# Nanobody replacements against a rhizobial helix-turn-helix protein

The target was an HTH cro/C1-type domain-containing protein from Rhizobiaceae: MEKDPSAALIVGQSLRDHLHASGLSTEQLATRLGIKQGAKMMNLITGRHYFPPDLIEAAVEALGIEPNHFTRAVLRQFFSEEAVDYMCKALSNGPPDTPDELADR

Starting nanobody, with each chain numbered sequentially: QVQLQESGGGLVQAGGSLRLSCKASGITVSESLMTWYRQAPGKERELVALILLEGLKRTVDSVKGRFTISRDNVQNTVYLEMNNLKPEDTAVYYCNAFDPKTLKHYWGQGTQVTVSS

Structure prediction before any mutation:
């Protein structure tokens, strides 16, 4: 995995934009994400720390975020554009195009 | 060489449970997108569940609440716990690994699950 700090900043900005639009406080978001420490929440919304992928669903639900774009942004913190393209297809639309090798068996 | 070996399939009565295993070698499951697929006779192969990183999991609606995907990083193994099985769950179940570093996919040979009424 290749961590990308600039991608973490993009996720942080998305969280801040959606907090503003939703009217939730940072503390209310932290509660919905199960984050007990305010400093942890601040590090995520500023993009100083990588946003954990296991919190995607909770963030989408709490903030009304469009899930496909947000998932892509979060995964780009760790994976190349090409890898994320495949992963997002798998997450969104069911099975990817099946490799022909297995079908020929 | 990457190998995936599925096991744990078999014949079970409706309402029963099975646990499928996918033991990997030559690839690290905690660094890969690991997916269970199934294919019933005459049907397209369909995604059942996936796991990525430290707990990004998805299950399709038709098995939500009945099937659970999990991973043991020490054993380099992915599991599919199947509960309250129904005849429509009858299929060959396949493990797939996607390696994000090489962009390559790997398939196991499959394990048959048959649910009788």
């Amino acid at each position: 995995m290749e961590k990308d700090p600039s991608a973490a900043l993009i996720v942080g900005q998305s969280l801040r934009d959606h907090l503003h639009a939703s009217g939730l406080s940072t503390e209310q978001l932290a509660t919905r994400l199960g984050i007990k420490q305010g400093a942890k929440m601040m590090n995520l919304i500023t993009g100083r720390h990588y946003f954990p992928p296991d919190l995607i669903e909770a963030a989408v639900e709490a903030l009304g975020i469009e899930p496909n774009h947000f998932t892509r942004a979060v995964l780009r913190q760790f994976f190349s554009e090409e890898a994320v393209d495949y992963m997002c297809k798998a997450l969104s639309n069911g099975p990817p195009d099946t490799p022909d090798e297995l079908a020929d068996r | 060489q990457v190998q995936l070996q599925e096991s744990g399939g078999g014949l079970v009565q409706a309402g029963g449970s099975l646990r499928l295993s996918c033991k990997a070698s030559g690839i690290t499951v905690s660094e890969s997108l690991m997916t269970w697929y199934r294919q019933a006779p005459g049907k397209e192969r369909e995604l059942v569940a996936l796991i990525l990183l430290e707990g990004l999991k998805r299950t399709v609606d038709s098995v939500k609440g009945r099937f659970t995907i999990s991973r043991d990083n020490v054993q380099n193994t992915v599991y599919l716990e199947m509960n309250n099985l129904k005849p429509e769950d009858t299929a060959v179940y396949y493990c797939n690994a996607f390696d994000p570093k090489t962009l390559k996919h790997y398939w196991g040979q499959g394990t048959q699950v048959t649910v009788s009424s």

All structures and binding changes described here were predicted by computer, not measured.

## CDR2 and CDR3 near target M87

The first design changed the starting nanobody from L to F at position 50, R to H at position 58, F to L at position 98 and P to F at position 100. Predicted binding was greatly reduced. Originally, L50 and R58 in CDR2 lay against target L91, while F98 and P100 in CDR3 met target M87. The variant could not be placed reliably, and no single replacement could be blamed.

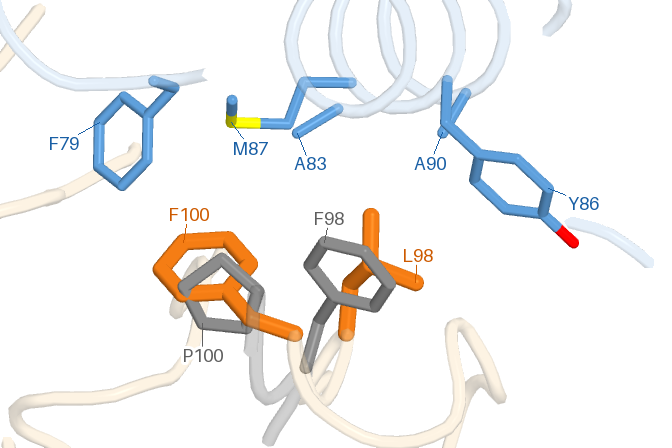
P to F at position 100 and F to L at position 98, with old side chains gray, new ones orange, and target F79, A83, Y86, M87 and A90 blue. Throughout, dashed lines are the polar contacts of just the one model drawn; only those that persist from model to model count as bonds in the text.

The next design combined L to Y at position 50, L to V at position 52, E to T at position 54 and L to F at position 103, and predicted binding was again sharply reduced. In the parent, L50 had touched target A90 and L91, L52 had touched L75 and M87, and L103 had touched E82 and A83. Resizing these leucines together may have spoiled the fit, but no dependable pose emerged.

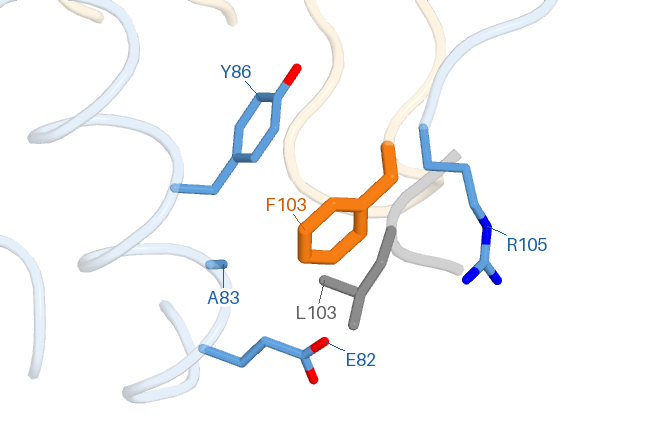
L to F at position 103, with target E82, A83, Y86 and R105.

On its own, P to F at position 100 reduced predicted binding. The proline had rested against target F79 and M87, whereas the phenylalanine's placement was uncertain. Proline is compact and restricts the backbone, so the replacement may have crowded the site or loosened CDR3.

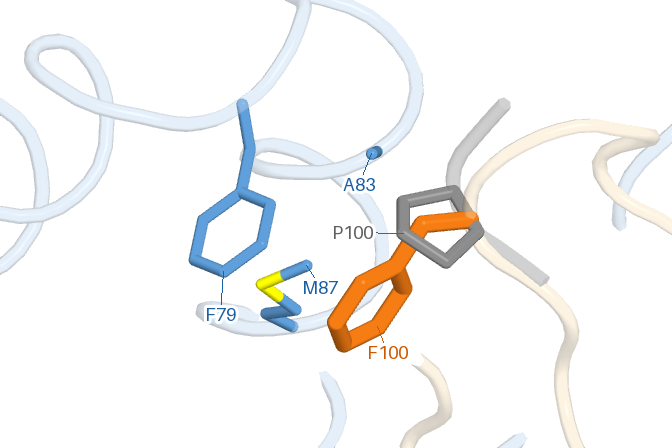
P to F at position 100, with target F79, A83 and M87.

Replacing F with I at position 98 greatly reduced predicted binding. F98 had spanned A83, Y86 and M87 along a target helix, and without it the complex could not be modelled confidently. Isoleucine is also hydrophobic, which suggests that the ring's breadth and flatness mattered.

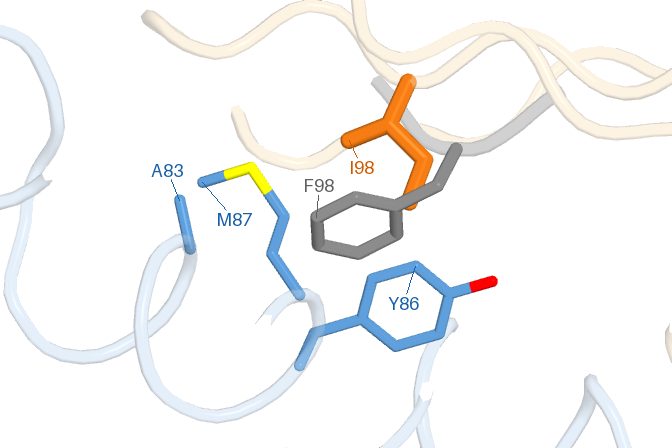
F to I at position 98, with target A83, Y86 and M87.

## The CDR2 loop and the flanks of CDR3

With L to Y at position 53 and H to K at position 105, predicted binding improved, and this design became the parent. Binder Y53 kept the leucine's contact with target P53 but not with F79, and binder L56 reached target T71. K105 lay against target Y86, as the histidine had. Aromatic rings often pair well with proline, and lysine suits an acidic target, but neither replacement was tested alone.

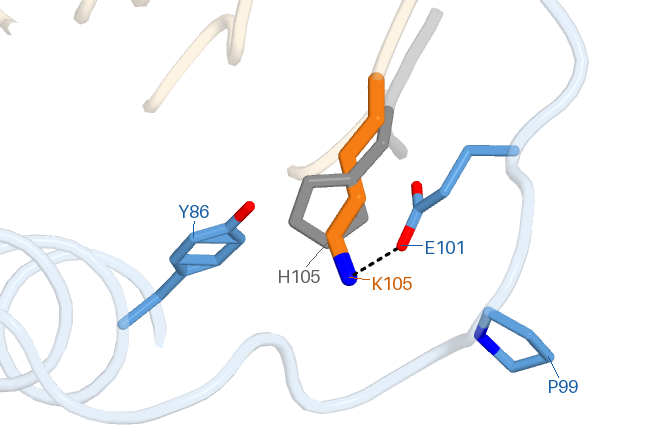
H to K at position 105, with target Y86, P99 and E101.

Pairing L to N at position 52 with Y to R at position 106 left predicted binding much reduced, with no trustworthy pose. Binder Y106 had made no lasting contact, while L52 had sat against target L75 and M87. A polar amide on that nonpolar surface was the likelier problem, although position 106 could have mattered indirectly.

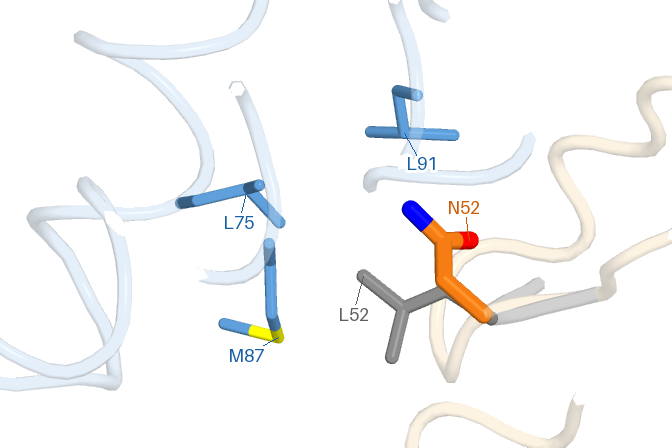
L to N at position 52, laid onto the parent's pose, with target L75, M87 and L91.

Y to H at position 53 together with F to P at position 98 also greatly reduced predicted binding. The tyrosine had covered target P53, and the phenylalanine had covered A83, Y86 and M87. The new pose was unreliable, but the result was consistent with the earlier cost of removing the ring at position 98.

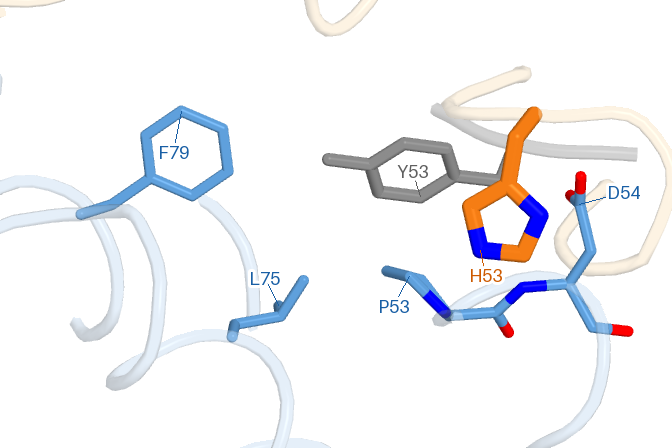
Y to H at position 53, laid onto the parent's pose, with target P53, D54, L75 and F79.

Another design carried Y to P at position 53, E to Y at position 54, G to N at position 55 and L to E at position 103. Predicted binding was reduced. The nanobody shifted, with its new proline meeting target F79, Y54 meeting target P53 and F79, and N55 making no stable contact. Binder E103 traded the leucine's packing for a hydrogen bond to target S80, but sat near the similarly charged E82. That repulsion may have contributed.

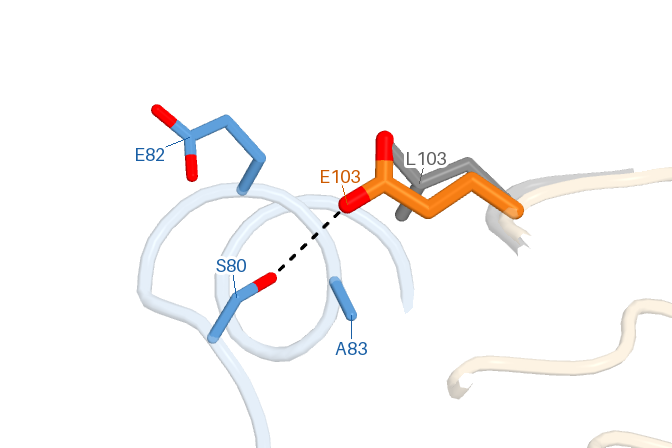
L to E at position 103, with target S80, E82 and A83.

After R to K at position 58, predicted binding was essentially unchanged, so the parent stayed. The arginine had leaned on target L91, whereas the lysine hydrogen-bonded to the backbone of target S92. Extra contacts with target P95 and D54 appeared elsewhere without evident benefit. Either long, basic side chain seemed acceptable here.

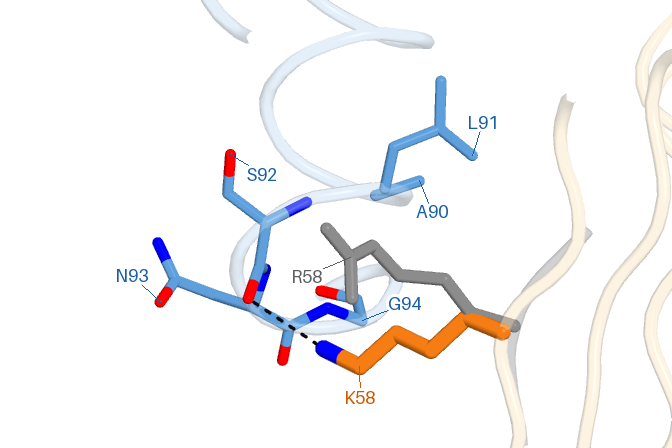
R to K at position 58, with target A90, L91, S92, N93 and G94.

T to S at position 59 reduced predicted binding. Neither side chain made a persistent contact with the target, so the interface offered no explanation.

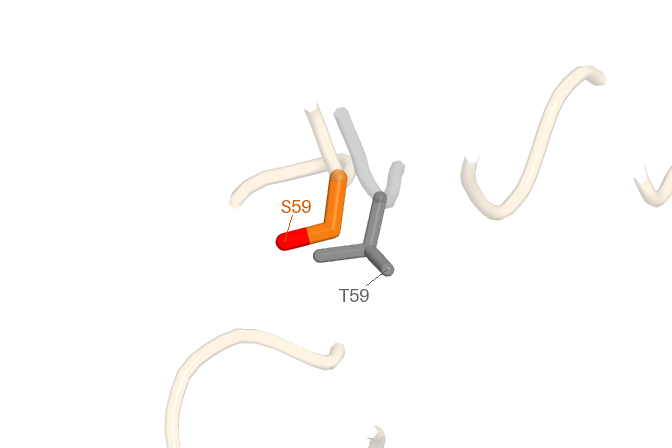
T to S at position 59, with no target residue close enough to draw.

The following design had Y to D at position 53, G to A at position 55, P to E at position 100 and L to Y at position 103, and its predicted binding was heavily reduced. No credible pose was found. Carboxylates had replaced binder Y53, which touched target P53, and binder P100, which touched target F79 and M87. Charges are costly to bury against such surfaces, though the individual effects could not be separated.

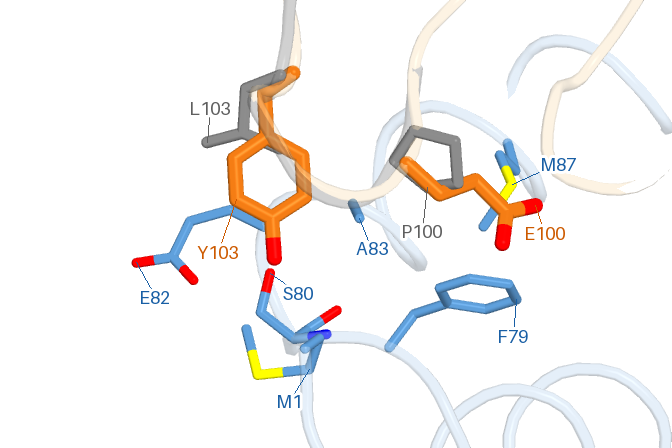
L to Y at position 103 and P to E at position 100, laid onto the parent's pose, with target M1, F79, S80, E82, A83 and M87.

## Around target D54, F79 and L91

The single replacement G to K at position 55 improved predicted binding and was carried forward. The glycine had only grazed target D54 and E57. The lysine lay against D54 and formed a backbone hydrogen bond with it. Binder Y53 also reached target F79, and R58 engaged target N93, while L56 left target T71. A positive side chain plausibly suited this acidic patch, although no salt bridge was seen.

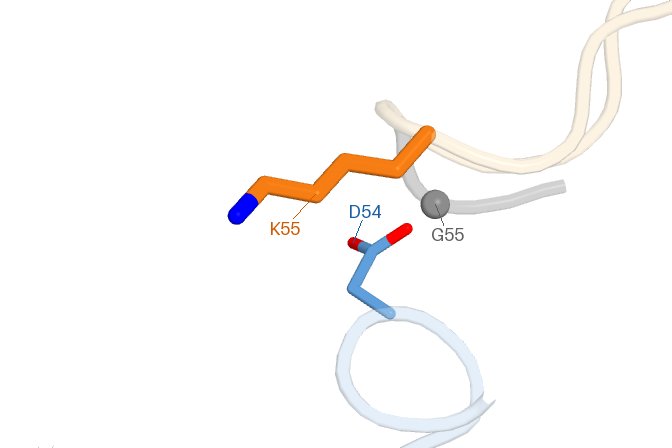
G to K at position 55, with target D54.

K to R at position 101 left predicted binding about unchanged and was not kept. The lysine had rested on target F79, while the arginine only brushed F79 and M1. Elsewhere, framework contacts with target P99 appeared and binder R58 lost its hydrogen bond to target N93, with little net effect.

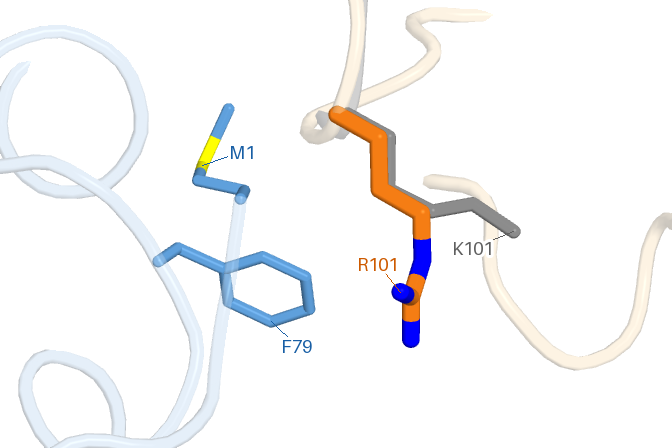
K to R at position 101, with target M1 and F79.

When L to Q at position 33 was combined with Y to D at position 53, predicted binding was greatly reduced. L33, in CDR1, had contacted target Y86 and M87, and Y53 had contacted target P53 and F79. Both replacements offered polar groups to largely nonpolar partners, which may explain why the model found no convincing pose.

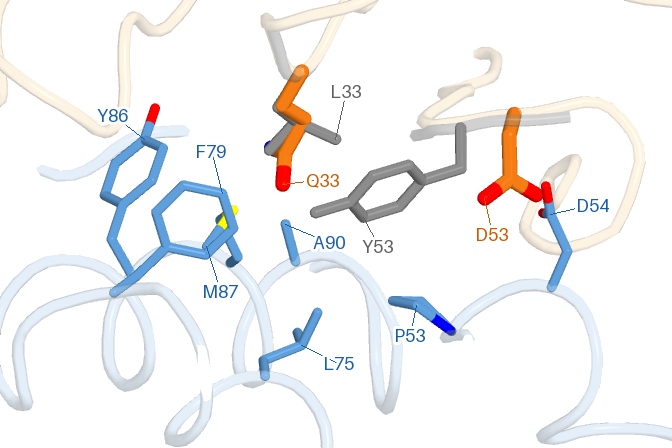
L to Q at position 33 and Y to D at position 53, laid onto the parent's pose, with target P53, D54, L75, F79, Y86, M87 and A90.

A further design combined L to F at position 33, L to F at position 52, R to K at position 58 and K to R at position 101. Predicted binding improved, making it the new parent. Binder F33 kept target M87 and exchanged Y86 for A90 and L91, while F52 added target F79 to the leucine's L75 and M87. K58 hydrogen-bonded to the backbone of target L91 instead of N93 and G94, and R101 lay on target F79. The two basic replacements had each been neutral in earlier parents, so fuller packing by the rings was the likelier cause, though neither ring was tested alone.

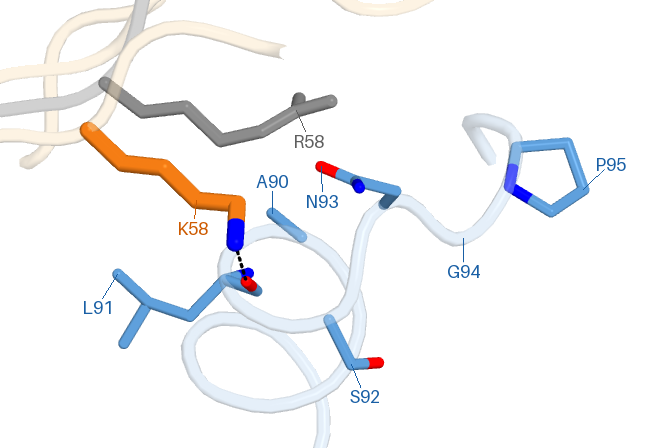
R to K at position 58, with target A90, L91, S92, N93, G94 and P95.

## CDR3 and CDR1 at the target helices

F to L at position 98 with R to K at position 101 reduced predicted binding. Binder L98 still touched target Y86 but no longer reached A83 or M87. K101 stayed on target F79 and added a hydrogen bond to the backbone of F78. The lost packing at position 98 was the more plausible cause.

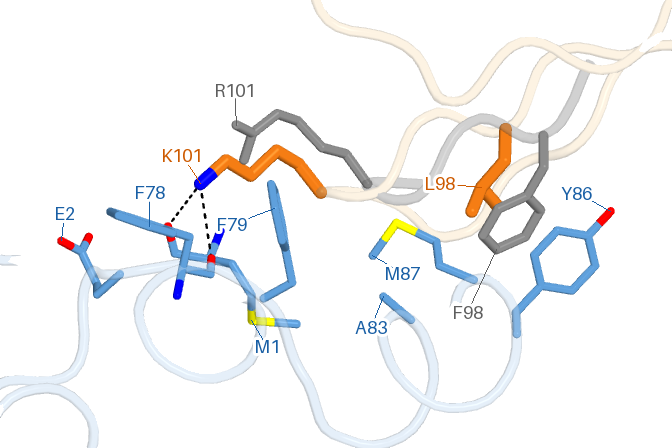
R to K at position 101 and F to L at position 98, with target M1, E2, F78, F79, A83, Y86 and M87.

Predicted binding was also reduced by K to W at position 105. The lysine had lain along target Y86, but the tryptophan met target P99 instead. Losing the Y86 contact, or a positive charge near the target's acidic tail, may have been responsible.

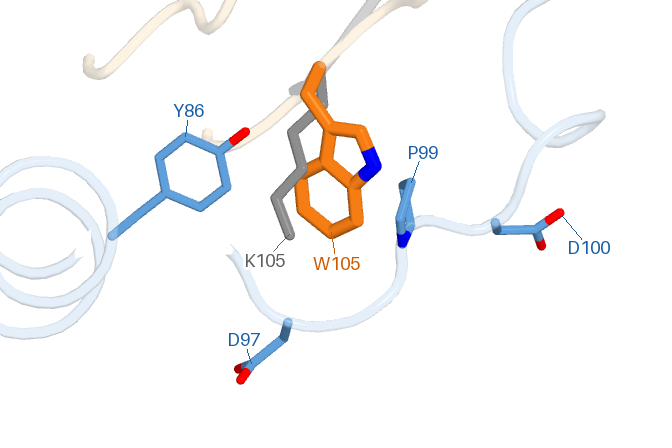
K to W at position 105, with target Y86, D97, P99 and D100.

R to K at position 101 alone left predicted binding roughly unchanged, and the parent was retained. The lysine kept the contact with target F79 and also touched M1. This pointed to L98 as the source of the loss when the two replacements were paired.

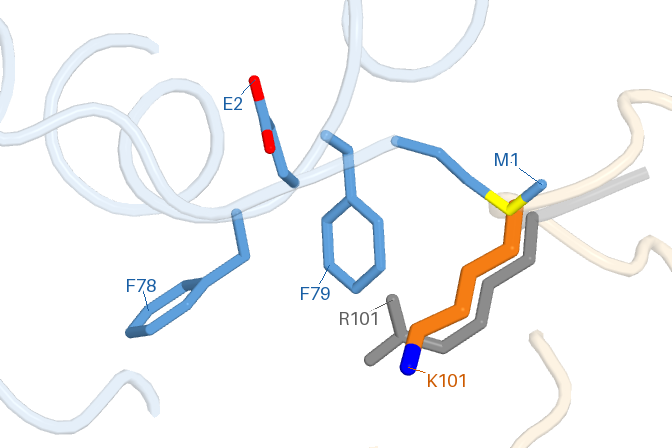
R to K at position 101, with target M1, E2, F78 and F79.

With F to G at position 33 and Y to P at position 53, predicted binding was greatly reduced. Glycine had no side chain to cover target M87, A90 and L91, and the new proline touched target M1 and F79 but not P53. The nanobody shifted, binder F52 lost target F79, and the backbone hydrogen bonds from binder E54 and K55 to target D54 disappeared. The two rings together had apparently helped hold the pose.

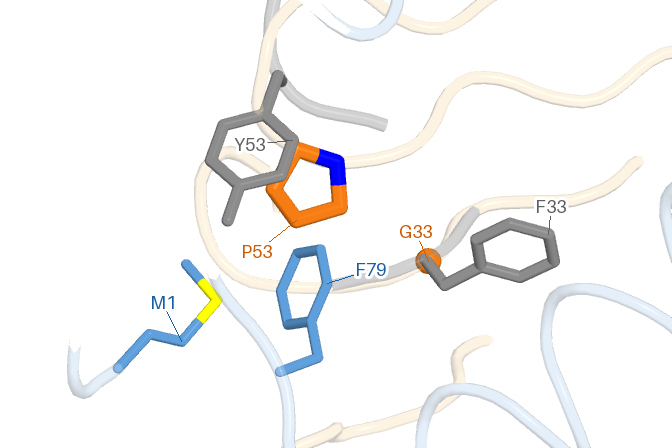
Y to P at position 53 and F to G at position 33, with the parent laid onto the new pose and target M1 and F79 shown.

## What this target wants

The best design carried F33, F52, Y53, K55, K58, R101 and K105. Its predicted binding was greatly improved over the start, and its interface was modelled with confidence.

Final sequence: QVQLQESGGGLVQAGGSLRLSCKASGITVSESFMTWYRQAPGKERELVALIFYEKLKKTVDSVKGRFTISRDNVQNTVYLEMNNLKPEDTAVYYCNAFDPRTLKKYWGQGTQVTVSS

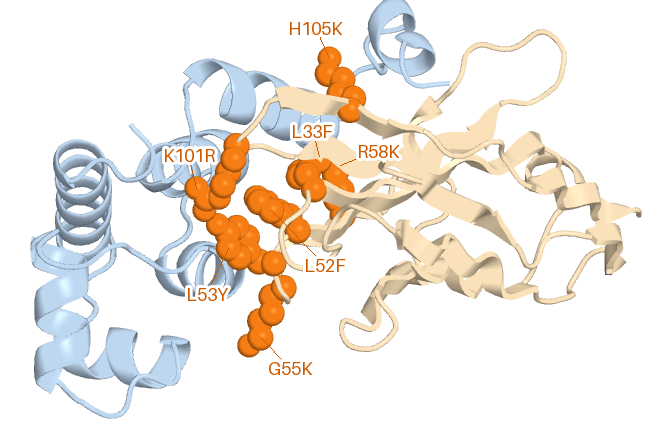
The final complex, with the target pale blue, the nanobody pale orange and side chains that differ from the start as orange spheres.

The predictions favored broad hydrophobic coverage of target L75, F79, A83, Y86, M87, A90 and L91. Binder F98 had the clearest support, since every design that replaced it fared worse. F33, F52 and Y53 added aromatic surface, though each arrived alongside other replacements. Compact P100 was preferred to phenylalanine, and L50 and L103 completed the packing.

At the edges, the predictions favored lysine over glycine at binder position 55, beside target D54, and lysine over tryptophan at position 105, beside target Y86. Positions 58 and 101 accepted either lysine or arginine.

The patterns to avoid were smaller side chains in place of the central rings, polar or acidic groups on the hydrophobic patch, and probably a negative charge beside target E82. Threonine was also preferred to serine at binder position 59, so even residues without a target contact could not be assumed free to change.